Biochemist: The site on this Bacillales methyltransferase mixes exposed aromatic and aliphatic side chains with charged ones, largely on β-strands. How does a nanobody cover the greasy parts without stranding the charges?

The target sequence: MLADNGIFIFDTRFPSKEELIQPSTEEYWTSVSDEKGRKCDLYTEMTYDSIQQIQHYITTRRFYEDDMQVEELKTTIDLRYTYPQELERLLVVNGFELLHIYNDWEGNELGEDCYSMVVVCRKKK

The starting nanobody: EVQLVESGGGLVQAGESLRLSCAASGSLSSFRQLGWYRQPPGKQREGVAAIPGGIFTIYAESVKGRFAISKANAKNTVYLQMNSLRPEDTAVYYCKVIRGGGRYWGQGTQVTVSS

Co-folded model of the target and the binder:
């Protein structure tokens, strides 16, 4: 986080409609061998829960013996998206004043087709 | 739409370090995944390090503890610090990002590690 003269600036993903409705696609990431010498293929995918406003980042490990899948393990990281008005209310409740939201670090204005927010706020005295 | 430019590759001796940079034409926060891949000679491209969701880092087991992925959001740049390099790390290294449904790759930078 950037802090200077009581102003805090941070970025986060903008929850645009287009970004949030993208279908999840499992993608191969890499292959490794485990301690038993089994081939382990790693896959990643991302899904979105619109009710909870949570994006799930899923890593799937598939283990093989003689080209037969023998085990599968999944791990997940959950990240909440926060809409701009919701973000402002959260900032106010936590003693901050929202000054501006930009699309990027270059100061372009936030709009419907943006994918990120750069949030400028100040702690209330 | 998204342009990526890798730099920092080169020829080094085993045990040395290199730092790769990937300059993006857009905000790093706009990417739901950022990462580095490599293609060793005669082999298929494989994942090396990634930051899914922009927060959590994952690494291939072959580089864990030696490589570190990081980013500078204000500079729209992703880095890969590669320490204790080995000849088997020789590869073309690619930056990749995902935004929306699009997957974007850089042109790659050659890393060659001599024994």
């Amino acid at each position: 986080m950037l802090a200077d003269n009581g102003i805090f600036i941070f970025d986060t993903r903008f929850p645009s409609k287009e970004e949030l409705i993208q279908p999840s696609t499992e993608e191969y990431w890499t292959s490794v061998s485990d301690e038993k010498g089994r081939k382990c293929d790693l896959y990643t995918e991302m899904t979105y829960d619109s009710i909870q406003q949570i994006q799930h980042y899923i890593t799937t490990r598939r283990f093989y013996e003689d080209d037969m899948q023998v085990e599968e393990l999944k791990t997940t990281i959950d990240l909440r998206y926060t809409y701009p008005q919701e973000l402002e209310r959260l900032l106010v409740v936590n003693g901050f004043e929202l000054l501006h939201i930009y699309n990027d670090w270059e100061g372009n204005e936030l709009g419907e087709d943006c994918y990120s927010m750069v949030v400028v706020c100040r702690k209330k005295k | 739409e998204v342009q990526l430019v890798e730099s920092g590759g080169g020829l080094v001796q085993a045990g040395e370090s290199l730092r790769l940079s990937c300059a993006a034409s857009g905000s790093l926060s706009s990417f739901r995944q950022l990462g580095w891949y490599r293609q060793p000679p005669g082999k298929q491209r494989e994942g090396v390090a990634a930051i899914p969701g922009g927060i959590f880092t994952i690494y291939a087991e072959s580089v864990k503890g030696r490589f570190a992925i990081s980013k500078a959001n204000a500079k729209n740049t992703v880095y890969l610090q590669m320490n204790s390099l080995r000849p088997e790390d020789t590869a073309v290294y690619y930056c990749k990002v995902i935004r929306g449904g699009g997957r974007y790759w850089g042109q790659g930078t050659q890393v060659t590690v001599s024994s």

Structural biologist: We can compare mutants with the parent sequence, meaning the best design so far. Every structure and binding outcome here is a computed prediction, not an assay result. Numbering runs sequentially along each chain, without an antibody scheme. Mutations are always in the binder, and the partners they touch belong to the target.

Biochemist: Take Ser30→Phe in CDR1 with Gly53→Lys in CDR2. Ser30 rests against Tyr115, while Gly53 grazes Arg13, Tyr57 and Leu79. Is that a predicted gain or loss?

Structural biologist: Seemingly a loss, so the parent stays. The mutant has no reliable binding position. Lysine near target Arg13 could be repelled, but either added side chain might be responsible.

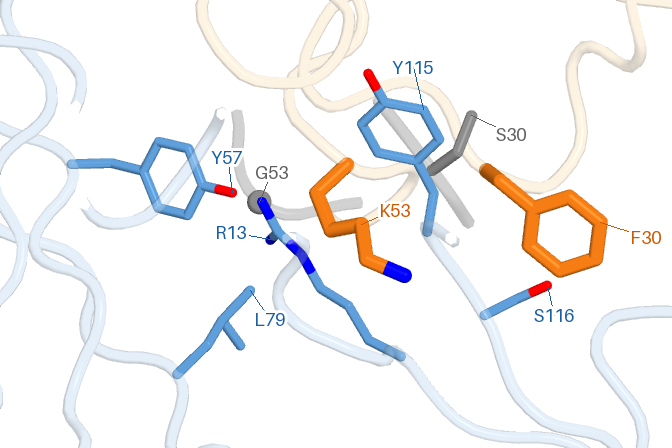
Gly53→Lys and Ser30→Phe near target Arg13, Tyr57, Leu79 and Tyr115, with old side chains gray, new ones orange and target residues blue. Dashes in these pictures mark polar contacts in a single prediction; only those that persist from model to model count as bonds in the text.

Biochemist: Characterise Pro52→Ile with Tyr59→Arg, both in CDR2. Pro52 lies against Tyr57, and Tyr59 brushes Trp29.

Structural biologist: Improved binding is predicted, and both enter the parent sequence. Ile52 still meets Tyr57 and Arg59 only skims Trp29, while binder Gln33 loses its packing on Met46. Isoleucine may suit the aromatic surface better, but the contacts show no clear cause.

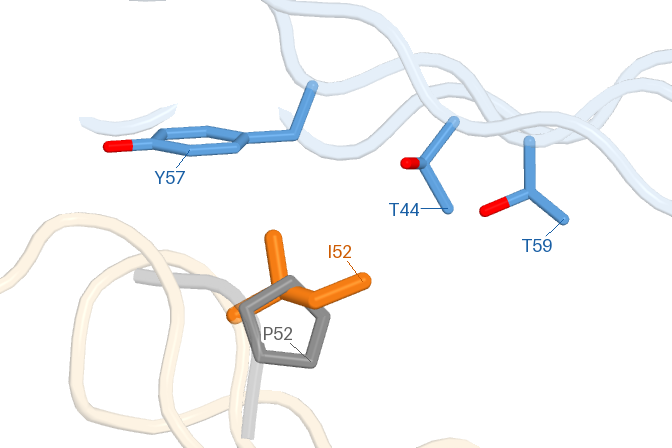
Pro52→Ile with target Thr44, Tyr57 and Thr59.

Biochemist: Should I worry about Gly53→Gln with Phe56→Tyr? Gly53 is just within reach of Tyr57 and Leu79, and Phe56, also in CDR2, leans on Ile77.

Structural biologist: Yes, binding is predicted to worsen greatly. Gln53 hydrogen-bonds to Arg13 and Gln55 and packs against Leu79, and Tyr56 keeps Ile77, so the contacts don't explain it. Perhaps the loop needs glycine's flexibility, or the new hydroxyl is costly beside a nonpolar patch.

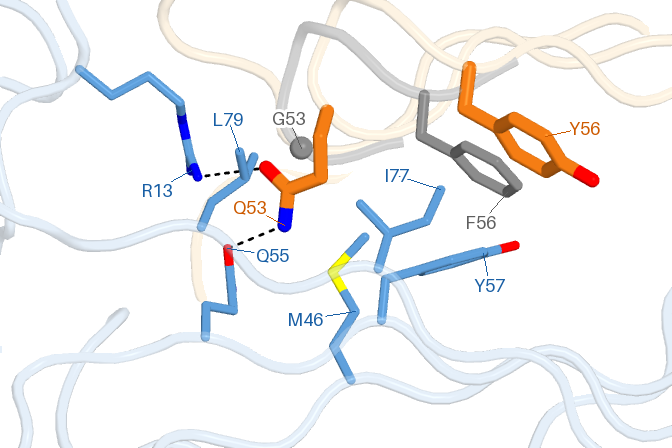
Gly53→Gln and Phe56→Tyr with target Arg13, Gln55, Ile77 and Leu79.

Biochemist: Which way does affinity move with Gly53→Leu and Gly100→Phe? Gly53 skims Tyr57 and Leu79; Gly100, in CDR3, skims Glu18, Glu19, Gln22 and Tyr115.

Structural biologist: Sharply downward in the prediction, with no dependable complex. Charged, polar and nonpolar replacements for Gly53 have all appeared in poorer mutants, suggesting limited room or a need for glycine's backbone angles, though each had a companion mutation.

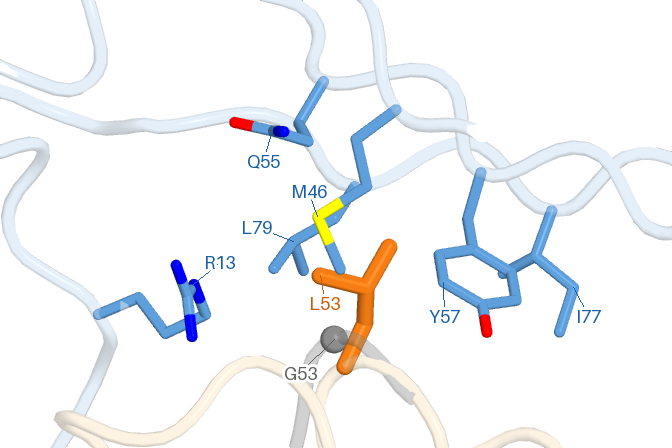
Gly53→Leu with target Arg13, Tyr57 and Leu79.

Biochemist: Is Ile52→Pro with Gly101→Glu expected to enhance or reduce affinity? Ile52 sits on Tyr57, and Gly101 in CDR3 lightly contacts Glu18 and Gln22.

Structural biologist: Expected to reduce it severely, leaving no trustworthy placement. The starting design docks with proline at 52, so I suspect Glu101, which could bring negative charge near target Glu18.

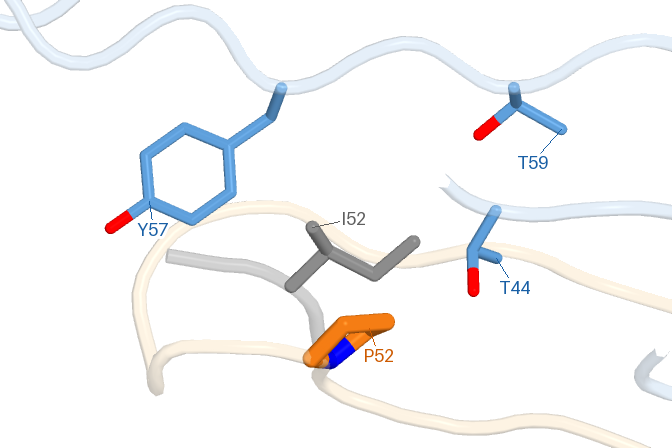
Ile52→Pro with target Thr44, Tyr57 and Thr59.

Biochemist: Gain or loss for Ser27→Arg, Ser29→Asp and Gly100→Asn? In CDR1, Ser27 hydrogen-bonds to Ser116, and Ser29 bonds to Asp11 and packs against it and Thr12. Gly100 has only its glancing contacts.

Structural biologist: A predicted loss. The binder shifts: Arg27 bonds to Tyr115 and the Asp113 backbone, Asp29 to Ser16, and the Asn100 backbone to Gln22. Meanwhile, binder framework Gly47 loses its backbone pairing with Trp29. Asp29 may be avoiding target Asp11, and the new bonds apparently don't repay the move.

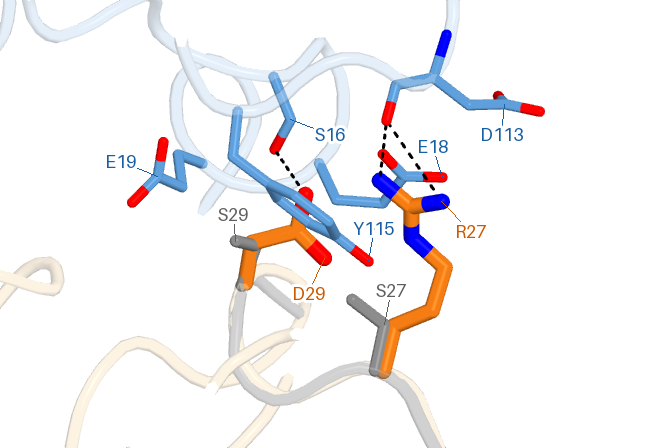
Ser29→Asp and Ser27→Arg with target Ser16, Glu19, Asp113 and Tyr115, the old binder laid onto the new pose.

Biochemist: How would you characterise Phe31→Pro with Arg103→Lys? Phe31 in CDR1 grazes Arg13, and Arg103 in CDR3 forms a salt bridge with Glu27.

Structural biologist: Impaired binding, as modelled. Lys103 keeps the bridge, but Pro31 has no lasting contact and binder Ser30 leaves Tyr115. Proline may distort CDR1, or lysine may imperfectly replace arginine.

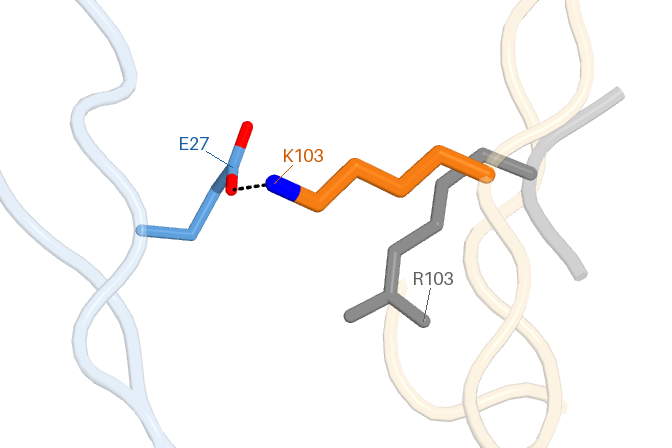
Arg103→Lys with target Glu27.

Biochemist: Could Ile58→Val with Arg103→Asn wreck binding? Ile58 in CDR2 packs against Trp29, and Arg103 pairs with Glu27.

Structural biologist: Yes, it is predicted to be far weaker, with no convincing docked arrangement. Asparagine cannot make a salt bridge, and valine offers the tryptophan less surface; both could matter.

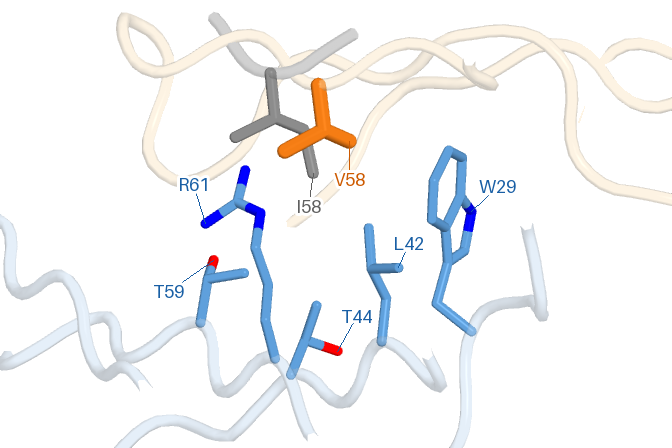
Ile58→Val with target Trp29, Leu42, Thr44, Thr59 and Arg61.

Biochemist: Where does affinity go with Arg59→Met and Ile98→Asn? Arg59 brushes Trp29, and Ile98 in CDR3 brushes Glu27.

Structural biologist: Downward, by prediction. Met59 remains marginal, while Asn98 gains a hydrogen bond to Glu27. That bond may not repay stripping water from two polar groups, though losing Arg59 could also count.

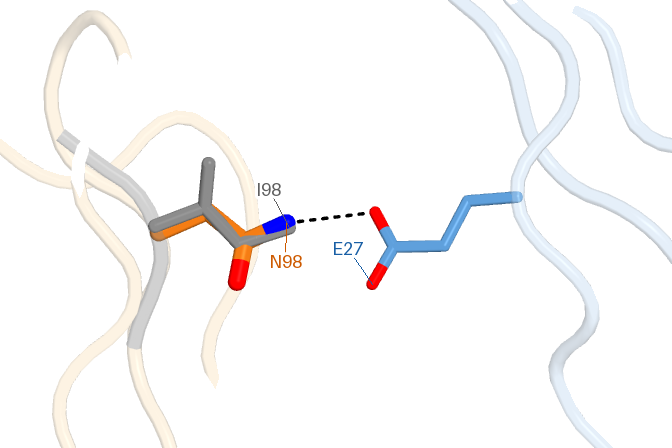
Ile98→Asn with target Glu27.

Biochemist: Enhancing or reducing: Ile58→Met, Gly100→Asp and Arg103→Ser? The parent has Ile58 on Trp29, Gly100 near Glu18, Glu19, Gln22 and Tyr115, and Arg103 bridging to Glu27.

Structural biologist: Expected to be strongly reducing. Met58 reaches both Trp29 and Thr44, and Asp100 bonds to Tyr115, but its carboxylate sits close to Glu18. Ser103 holds nothing consistently. Trading an attractive charge pair for a repulsive one probably outweighs the additions.

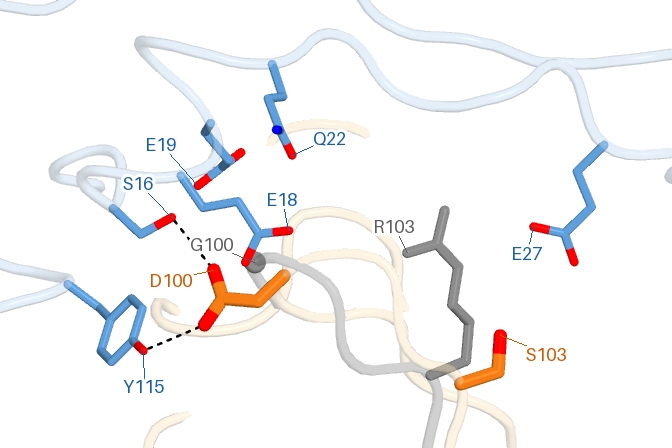
Gly100→Asp and Arg103→Ser with target Glu18, Glu27 and Tyr115.

Biochemist: What is your view of Ser29→Thr, Arg32→Leu and Ile58→Arg? Ser29 engages Asp11 and Thr12, Arg32 in CDR1 lies against Glu19 and Met46, and Ile58 against Trp29.

Structural biologist: A predicted gain, and all three join the parent sequence. Thr29 keeps serine's partners and adds Ser116. Leu32 nestles against Arg13, Met46 and Gln55. Arg58 still covers Trp29 and bonds to Thr59, despite the like charge of target Arg61 nearby. Binder Gln33 now bonds to Tyr57, and Ile98 reaches Met46. Leucine plausibly suits the methionine's surroundings better than a charge does, but the credit can't be divided.

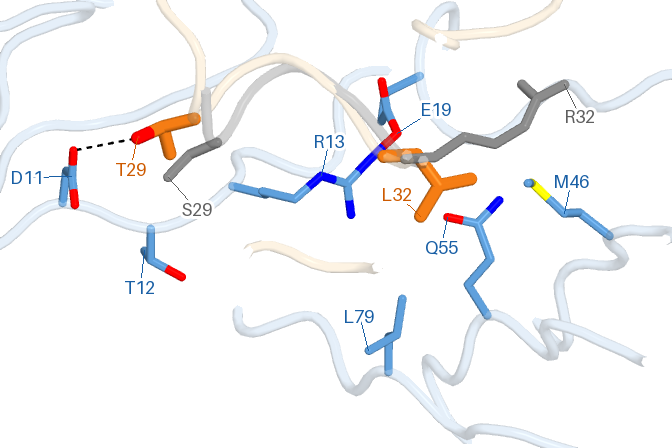
Ser29→Thr and Arg32→Leu with target Asp11, Thr12, Arg13, Glu19, Met46 and Gln55.

Biochemist: Characterise Thr29→Arg, Leu32→Arg and Ile52→Phe. Thr29 touches Asp11, Thr12 and Ser116; Leu32 touches Arg13, Met46 and Gln55; Ile52 touches Tyr57.

Structural biologist: Heavily impaired binding is predicted, and the nanobody repositions. Arg29 swaps its partners for Tyr115, Arg32 bonds to Gln22, Gln55 and the Glu19 backbone, and Phe52 stays on Tyr57. Binder Gln33 loses its bond to Tyr57, and Arg99 its packing on Tyr115. Three larger side chains may not fit the earlier arrangement.

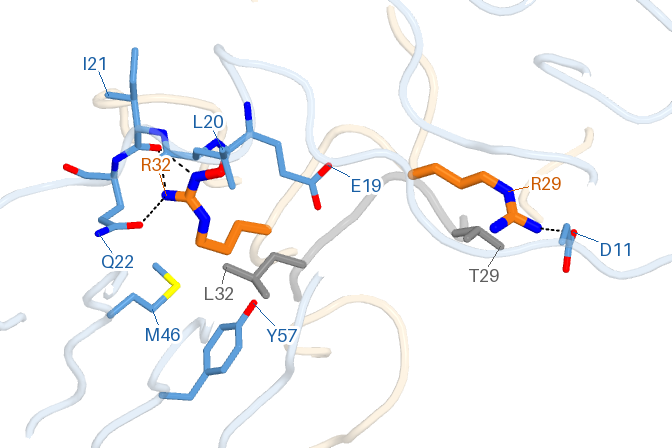
Leu32→Arg and Thr29→Arg with target Asp11, Glu19, Gln22, Met46 and Tyr57.

Biochemist: Is there cause for concern with Ser27→Ala, Thr29→Tyr and Arg58→Tyr? Ser27 now has no stable partner, Thr29 bonds to Asp11, and Arg58 engages Trp29 and Thr59.

Structural biologist: Yes, predicted binding falls a long way. Ala27 remains unengaged. Tyr29 packs against Asp11, Trp105 and Ser116, bonding to the Trp105 backbone instead of Asp11. Tyr58 keeps Trp29 but loses Thr59, and the backbone of binder Gly100 releases Glu19 and Gln22. Bulk at 29 or the lost bond at 58 could be responsible.

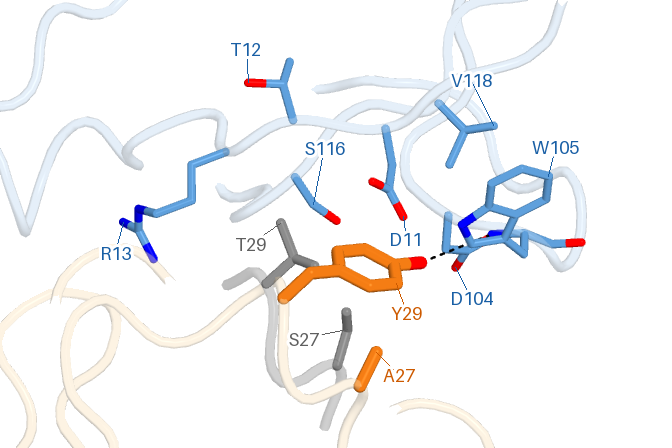
Thr29→Tyr and Ser27→Ala with target Asp11, Thr12, Trp105 and Ser116.

Biochemist: Which direction for Thr29→Ser with Gln33→Glu in CDR1? Thr29 contacts Asp11, Thr12 and Ser116, and Gln33 both packs against and bonds to Tyr57.

Structural biologist: Upward in the prediction, so both pass into the parent sequence. Ser29 now bonds to Arg13 through its backbone, and Glu33 keeps the Tyr57 bond. Binder Arg103 gains bonds to Thr25, while Gly100 releases Glu19 and Gln22, a loss that is evidently tolerable. A carboxylate may accept the tyrosine's hydrogen bond more strongly, though the serine could contribute too.

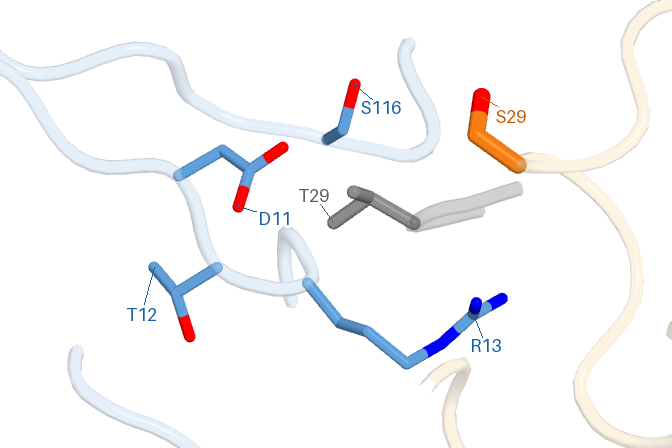
Thr29→Ser with target Asp11, Thr12, Arg13 and Ser116.

Biochemist: Should Ile52→Val with Gly102→Ser enhance or reduce affinity? Ile52 rests on Tyr57, and Gly102 in CDR3 has no regular partner.

Structural biologist: It is expected to reduce it. Val52 touches Tyr57 and Ile77, and Ser102 grazes Gln22. However, binder Gly101 loses its backbone pairing with Ile21, and Arg103 comes off Pro23. Both flank position 102, suggesting that serine disturbs the loop.

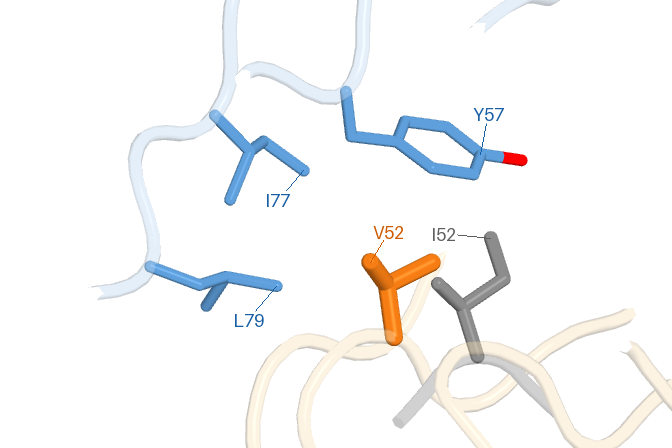
Ile52→Val with target Tyr57, Ile77 and Leu79.

Biochemist: Gain or loss with Gly101→Glu and Arg103→Phe? Gly101 pairs backbones with Ile21. Arg103 packs against Pro23 and Glu27, bonds to the side chain and backbone of Thr25, and forms the Glu27 salt bridge.

Structural biologist: Seemingly a large loss of predicted binding, with no credible complex. Phenylalanine can supply none of those polar interactions, and Glu101 again brings acid toward an acidic region.

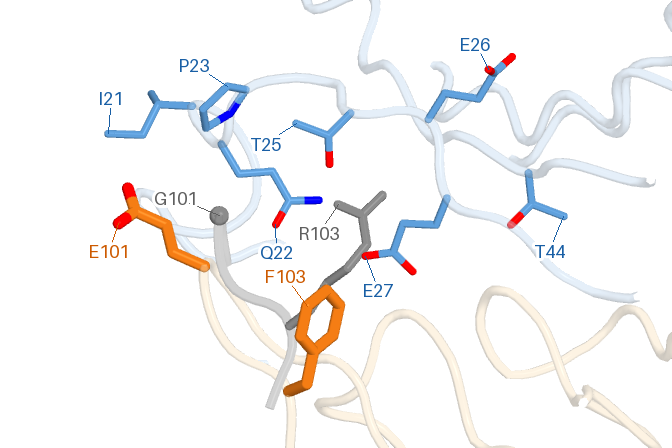
Arg103→Phe and Gly101→Glu with target Ile21, Pro23, Thr25 and Glu27.

Biochemist: Characterise Phe56→Met with Arg103→Gly. Phe56 covers Ile77 and Leu79, and Arg103 holds Pro23, Thr25 and Glu27.

Structural biologist: Greatly impaired, as computed. Met56 retains only Ile77, Gly103 makes no persistent contact, and binder Gly101 parts from Ile21. Both the nonpolar patch and CDR3 appear less well anchored.

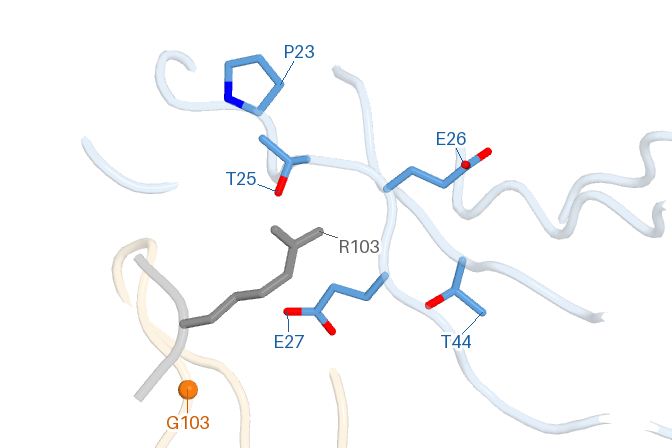
Arg103→Gly with target Pro23, Thr25 and Glu27.

Biochemist: Should Phe31→Gln, Phe56→Met and Arg103→Trp worry me? Phe31 skims Arg13, Phe56 lies on Ile77 and Leu79, and Arg103 has that same network.

Structural biologist: Yes, binding is predicted to worsen drastically, and no position is reliable. Tryptophan offers bulk without charge, which fits a need for a cation at 103, although the other mutations may add to the damage.

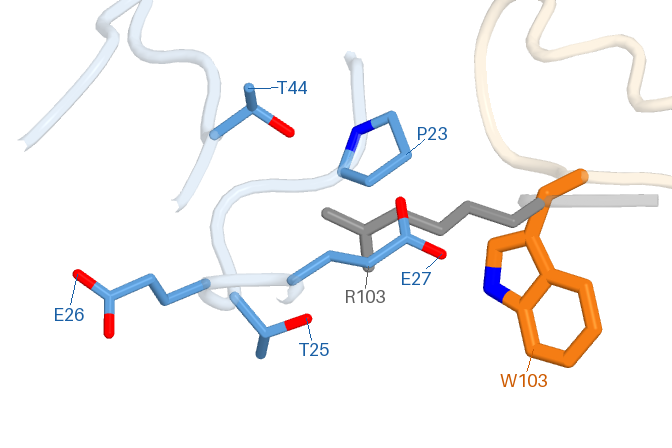
Arg103→Trp with target Pro23, Thr25 and Glu27, the mutant laid onto the earlier design's pose.

Biochemist: Which design comes out best overall?

Structural biologist: The one carrying Arg32→Leu, Gln33→Glu, Pro52→Ile, Ile58→Arg and Tyr59→Arg, with position 29 back at serine. It is predicted to bind far better than the start, with a confidently modelled interface.

Its sequence: EVQLVESGGGLVQAGESLRLSCAASGSLSSFLELGWYRQPPGKQREGVAAIIGGIFTRRAESVKGRFAISKANAKNTVYLQMNSLRPEDTAVYYCKVIRGGGRYWGQGTQVTVSS

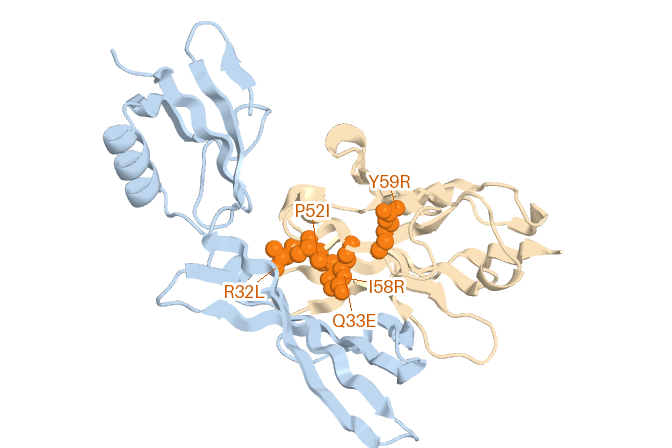
The whole final complex, target pale blue and binder pale orange, with side chains that differ from the start as orange spheres.

Biochemist: So what does this target want from a binder?

Structural biologist: The predictions favor nonpolar side chains over the strands: binder Leu32 and Ile98 on target Met46, Ile52 on Tyr57, and Phe56 on Ile77 and Leu79. Target Trp29 is held by binder Tyr37, Arg58 and the Gly47 backbone. Around these, they favor a hydrogen-bond acceptor at binder position 33 for target Tyr57, a small residue at 29, and positive charge facing target Glu27, from binder Lys96 and Arg103. Every mutant that removes the charge at 103 is predicted to bind far worse.

They disfavor replacing binder glycines 53 and 100 to 102, placing acids near target Asp11 or Glu18, and adding hydrogen bonds at the expense of the existing fit. Since mutations always come in groups, these preferences are inferences, best supported where they recur.